The site on this DUF3024 domain-containing protein from Guyparkeria asks an antibody to handle two kinds of chemistry at once. Prolines and leucines form a nonpolar patch bordered by arginines, while a nearby acidic stretch runs from a helix into a loop. A binder has to cover the hydrophobic surface while accommodating charges of both signs.

The target sequence is MAWNELDRRRAERQVADFVESRRPPVALREQLDIGYRLDGREIELFEFRRSMRGHRIEEDFARLVYVMSRSVWKLYWKPSGARWRRYSPMPEAARLEALLQEIDEDPNACFFG

The starting antibody Fv is VH: QVQLQESGPGLVKPSETLSLTCTVSGFSVSDANVHWVRQAPGKGLEWLGVIYRNGITFYNTPFTSRLTISVDTSKNQFSLKLSSVTAADTAVYYCARLDSGESYHWGQGTLVTVSS VL: EIVLTQSPDFQSVTPKEKVTITCRASQSVSRRLHWYQQKPDQSPKLLIKHASTLQSGIPSRFSGSGSGTDFTLTINSLEAEDAATYYCQQDYSWIYTFGQGTKLEIK

The predicted pose of the binder on its target:
């Protein structure tokens, strides 16, 4: 089991680069954008949107959790109106990049629709 | 069954506003994103924009000043308005669901001619 | 904006021959590249999604491959009904784009 400051920095850089590559054009970002949060060994991806009345709304769509005892990342998704569920097509991987690639491809329309 | 059907005037005068309706069935307008795509005679497909299920719209760059996509939830309909049209806006216009989780669905398309 | 460039623009082909159409993206689209067939006076018809997933009801002579920037649609034994225009399309970006199209005719 290895999770140290270097591992956290590497994970954050990977997810930040992923999010930046998927962000909408600058012109749309006042109305619709995506972001991430890193807290400990958990990463959450979220969509920001502006409601018709102008309120900012954030909705989480992916959660990645590093499990130290097994040295794997786990992937969760949020079905409409539901709580976090295990992403059964690829519930875990040893490398964060593998799960980010699965989210990127989104073959089951679970993350980007 | 998911169905989309475009309707509206087939002829629009230059400088006026092109206005189309997409009537949908088999899904609620609040459950899916709807895209508009056009095709000039003898030319390729051109993506115009989308209205997301949360009501937010996003338009292809050349159309940001002229295009309005909207939804009427009570009628289960989407609308497209394109202002200040020219002959270059003559095309077949499609509304479509392009959701990767299910089969894609296209309307039949409607020809709009911009002419005096 | 992600530009998709197809090759060739046009091809006249003999039945039973293998046809290869390419699509090159101006930047990576991962595997979010889809292929459509469009016959005259019809709406586009999805053949392949996510680079290689053949859609239900599409003949097995159609196949797709690629990832990133370079993609290929293959028709292994061309049939007369395959005369059509073929488009690649990406939905990796928030702005969807289509290739310019490849028209196949039968010799």

All structures and outcomes here come from computational prediction, and none has been tested at the bench. Numbering is sequential along each chain. Binder residues are marked heavy or light, and unmarked residues are the target's. Each mutant is built on the template, meaning the best design so far.

At the start, light W94 lies against the target's P24, P25 and L32 and hydrogen-bonds to the backbone of R22. Light Y92 rests on R22 and D104, with a hydrogen bond to the latter. Heavy F58 covers P25 and L28, heavy Y52 meets L32, and heavy I56 meets Q31.

Heavy N54→D + light R32→N leaves predicted affinity about where it was. The aspartate turns a simple contact with R49 into a salt bridge, but sits near the like-charged E59. The asparagine removes a positive charge from beside R22 and hydrogen-bonds to the backbone of E105. The binder also shifts, gaining contacts at Q31 and L32 while losing others at P25, E105 and G113, so gains and losses may cancel. Neither substitution is kept.

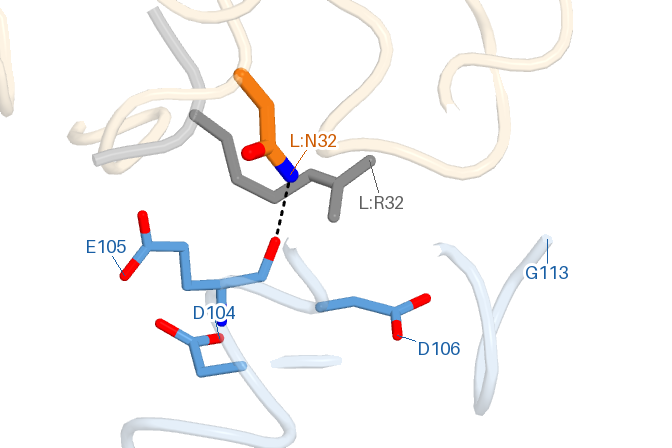
Light R32→N is shown near target D104, E105, D106 and G113, with the old side chain gray, the new one orange and target residues blue. Each close-up shows one of several predicted models, with close polar atoms joined by dashes; the text goes by what most predictions agree on, which may be fewer bonds.

Heavy N54→D + light W94→N is strongly disfavored by the calculation. The mutant cannot be placed reliably, so there are no new contacts to read. Since the aspartate is tolerated in the previous pairing, suspicion falls on the asparagine, which is probably too small and polar to replace an indole against P24, P25 and L32.

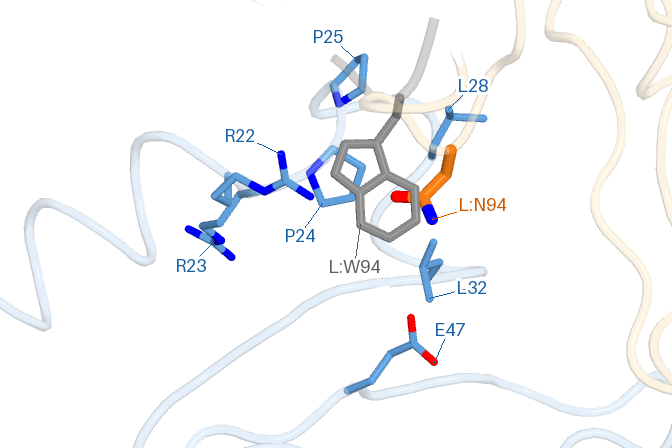
Light W94→N is shown with target R22, P24, P25 and L32.

With heavy S100→E + light R31→S, the calculation is indifferent, and the template stays. The heavy serine's hydrogen bond to the G113 backbone goes, and the glutamate finds no lasting partner. The new light serine only grazes E105, where the arginine had rested. Heavy N54 leaves R49, but a new salt bridge from heavy R53 to E59 may compensate.

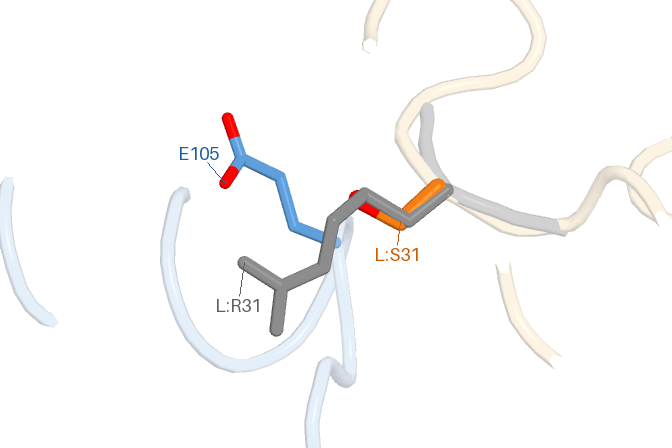
Light R31→S appears beside target E105, with the old binder laid onto the new pose.

Heavy I56→D + light Y92→H is expected to reduce affinity sharply, and yields no dependable binding geometry. A charge replaces the hydrocarbon against Q31, and a shorter ring replaces the phenol that spans R22 and D104. Either could be responsible.

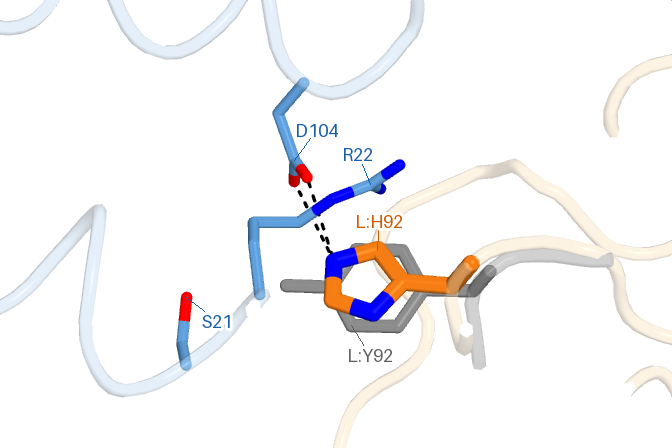
Light Y92→H is shown with target S21, R22 and D104.

Light I95→P is disfavored by the calculation. The isoleucine has no steady contact to lose, yet the mutant's placement becomes uncertain, so contacts do not explain the result. Proline restricts the backbone and may distort the loop that presents light W94.

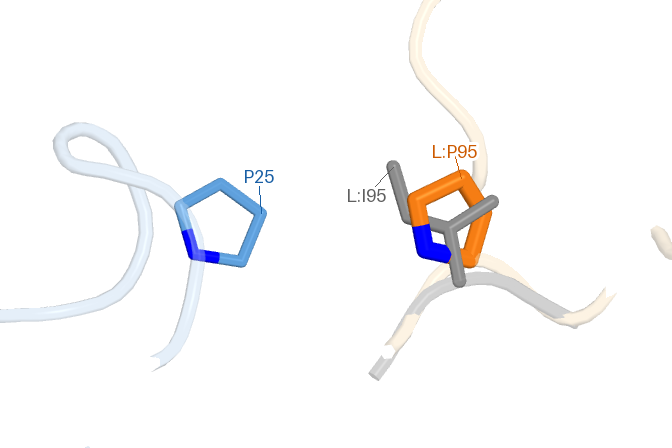
Light I95→P appears near target P25, with the mutant laid onto the template's pose.

For heavy F58→V + light W94→M, a large reduction in affinity is expected, and no trustworthy complex emerges. Both replacements are hydrophobic, but they remove the aromatic rings from around P25. Nonpolar character alone seems insufficient here, though the pair does not reveal which loss costs more.

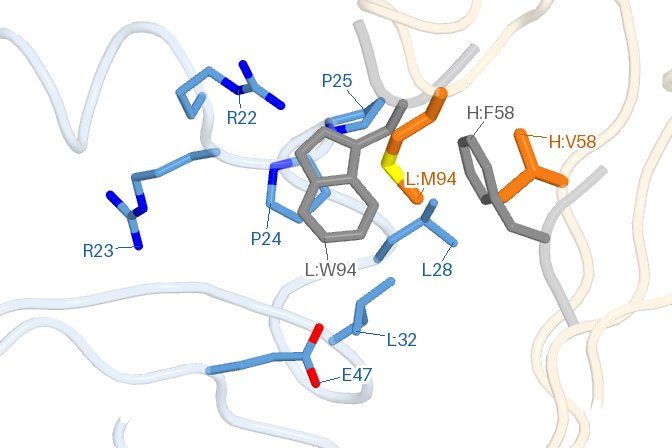
Light W94→M and heavy F58→V are shown with target R22, P24, P25, L28 and L32.

Heavy N54→H + heavy S100→E is expected to enhance affinity and becomes the template. The histidine keeps the contact with R49 and also reaches L32, while light W94 adds L28. The glutamate again gives up the G113 hydrogen bond without finding a partner. Fuller coverage of the leucines is a plausible reason for the gain, but neither substitution is tested alone.

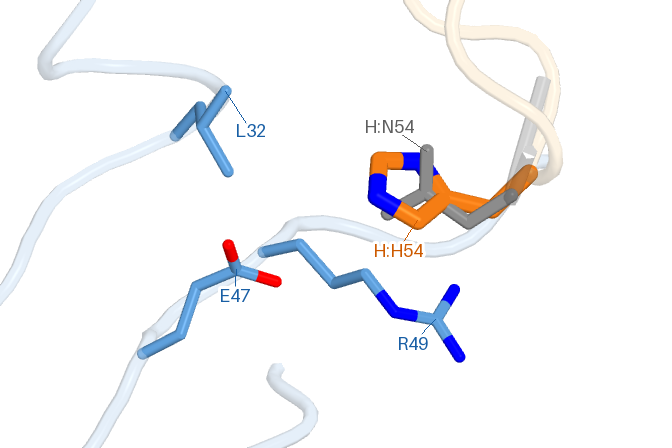
Heavy N54→H is shown with target L32, E47 and R49.

Light R31→K makes no appreciable difference to computed affinity, and the arginine stays. Lysine leans on E105 just as arginine does, which suggests that either long, basic side chain suits this acidic neighbor.

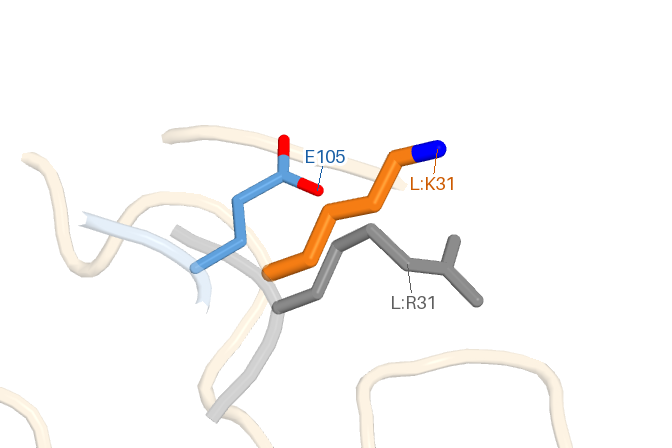
Light R31→K appears beside target E105.

The calculation disfavors light Y92→K + light W94→Y. Despite its complementary charge, the lysine scarcely meets D104, and it retains neither the hydrogen bond there nor the contact with R22. The new tyrosine preserves the bond to the R22 backbone and still lies along R23, P24 and P25, but misses L28 and L32. Light H50 also leaves P107. New contacts elsewhere, including a salt bridge from heavy R53 to E47, apparently fail to make up the difference.

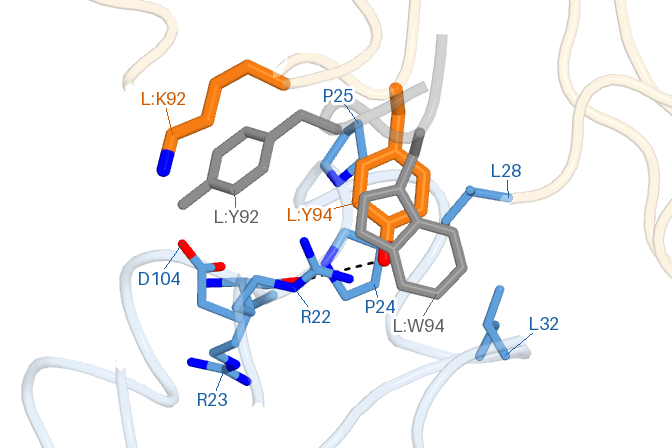
Light W94→Y and light Y92→K are shown with target R22 through P25, L28, L32 and D104.

Light Y92→L is expected to reduce affinity greatly. This substitution alone leaves the binder without a reliable position on the target. Leucine offers neither a flat ring for R22 nor a hydroxyl for D104. A need for both would also fit the mutants carrying histidine or lysine here.

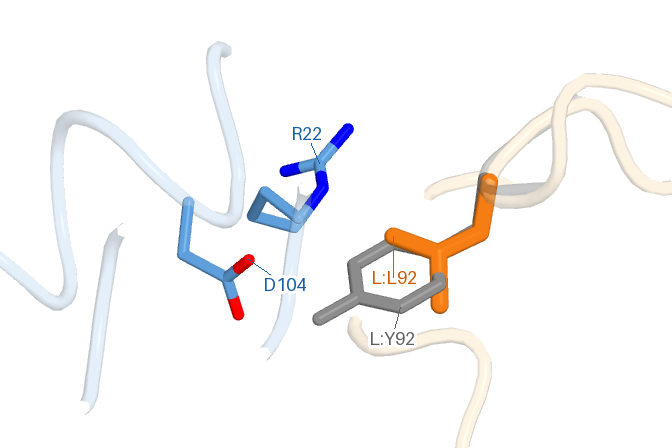
Light Y92→L appears with target R22 and D104, the mutant laid onto the template's pose.

Heavy H54→R is heavily disfavored by the calculation. The arginine still touches R49, but brings a positive charge up against it and loses the histidine's contact with L32. Repulsion is the likely cause, since asparagine, aspartate and a presumably neutral histidine can all be accommodated here.

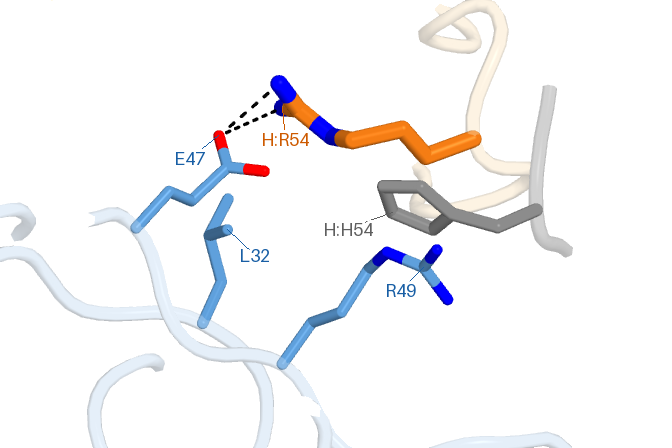
Heavy H54→R is shown with target L32, E47 and R49.

Heavy F58→L is favored by the calculation and is carried into the template. The leucine keeps L28 but releases P25, and light W94 loses its touch on L28. In exchange, heavy I56 reaches L32 and light R32 hydrogen-bonds to the backbone of G113. The smaller side chain may let its neighbors settle more closely. This also hints that the earlier valine and methionine pair suffers mainly from losing tryptophan, although valine could simply be too short.

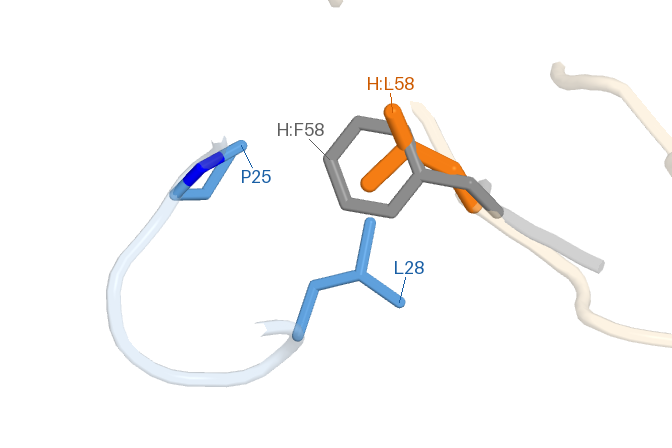
Heavy F58→L is shown with target P25 and L28.

Heavy E100→I + light H50→F is expected to leave affinity essentially unchanged and is not adopted. In the current template, the glutamate lies against A109 and G113, and the histidine hydrogen-bonds to the backbone of P107. The isoleucine makes no persistent contact, while the phenylalanine trades that hydrogen bond for nonpolar contact with P107, perhaps enough to offset the losses.

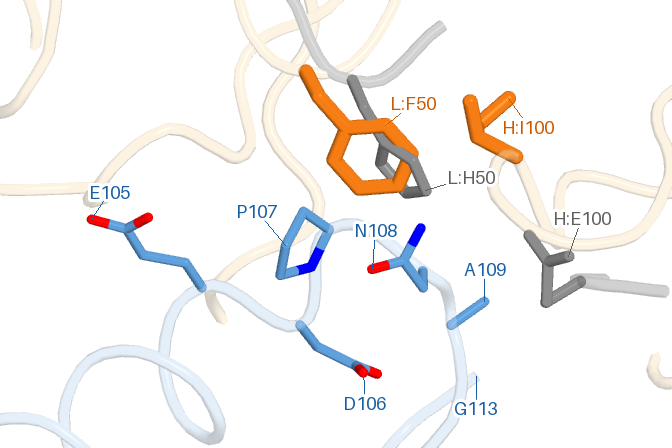
Light H50→F and heavy E100→I are shown with target E105 through A109 and G113.

Heavy L58→F + light S30→G is expected to reduce affinity. Restoring phenylalanine recovers its contact with P25 and returns light W94 to L28, but heavy I56 loses L32. The glycine only brushes E105, against which the serine sits in the template. The result agrees with the earlier preference for leucine, though the glycine may add a cost of its own.

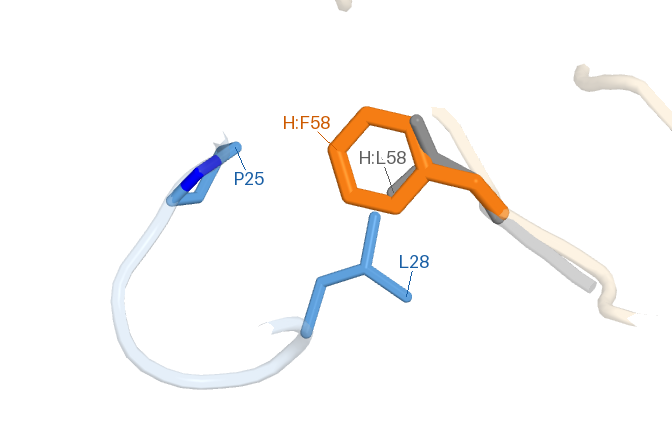
Heavy L58→F is shown with target P25 and L28.

The calculation favors heavy E100→W + light I95→L, and both substitutions are kept. Where the glutamate touches A109 and G113, the tryptophan lies against P107 and A109 and hydrogen-bonds to the backbone of D106. An indole plausibly suits this loop because it combines a broad nonpolar face with a hydrogen-bond donor. The leucine reaches P25, which the isoleucine does not, so the credit cannot be assigned to either alone. The gain comes despite light R32 losing its bond to G113 and again approaching R22.

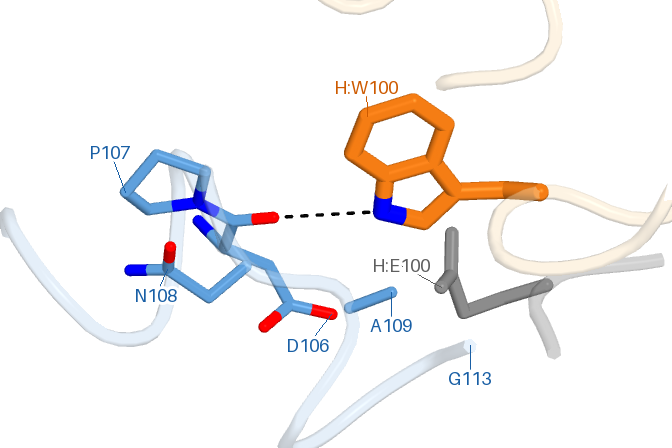
Heavy E100→W is shown with target D106, P107, N108, A109 and G113.

This mutant is the best design overall, differing from the start by heavy N54→H + heavy F58→L + heavy S100→W + light I95→L. It is strongly favored over the starting Fv by the calculation, although confidence in the modelled interface is only moderate.

Its sequence is VH: QVQLQESGPGLVKPSETLSLTCTVSGFSVSDANVHWVRQAPGKGLEWLGVIYRHGITLYNTPFTSRLTISVDTSKNQFSLKLSSVTAADTAVYYCARLDWGESYHWGQGTLVTVSS VL: EIVLTQSPDFQSVTPKEKVTITCRASQSVSRRLHWYQQKPDQSPKLLIKHASTLQSGIPSRFSGSGSGTDFTLTINSLEAEDAATYYCQQDYSWLYTFGQGTKLEIK

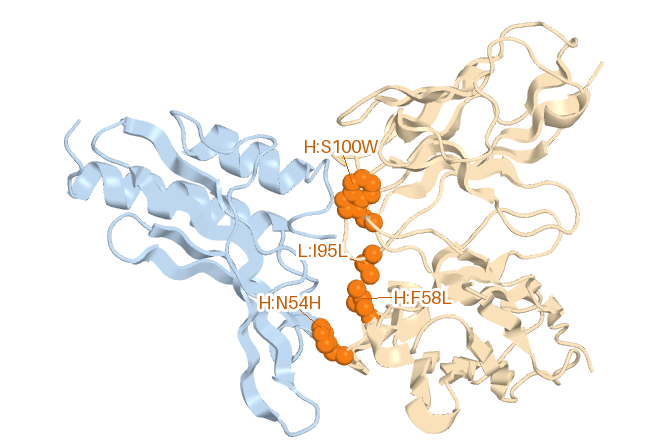
The whole final complex is shown with the target pale blue, the binder pale orange and side chains that differ from the start as orange spheres.

For this target, the predictions favor a binder anchored by light-chain aromatics. Light Y92 supplies a ring and hydroxyl for R22 and D104, and light W94 spans the R22 backbone, the adjoining prolines and L32. Every mutant replacing either is disfavored, although only the tyrosine is tested alone. Around them, the predictions favor nonpolar coverage of L28 and L32 by heavy Y52, I56 and L58, with leucine preferred to phenylalanine at the last of these. On the evidence of paired substitutions, they also favor histidine at heavy 54 beside R49, tryptophan at heavy 100 against the loop from D106 to A109, and leucine at light 95 against P25.

Light 31, 32 and 50 appear more forgiving, and adding a salt bridge does not reliably improve predicted affinity. The changes to avoid are smaller side chains at the aromatic anchors, arginine at heavy 54 facing R49, and proline at light 95.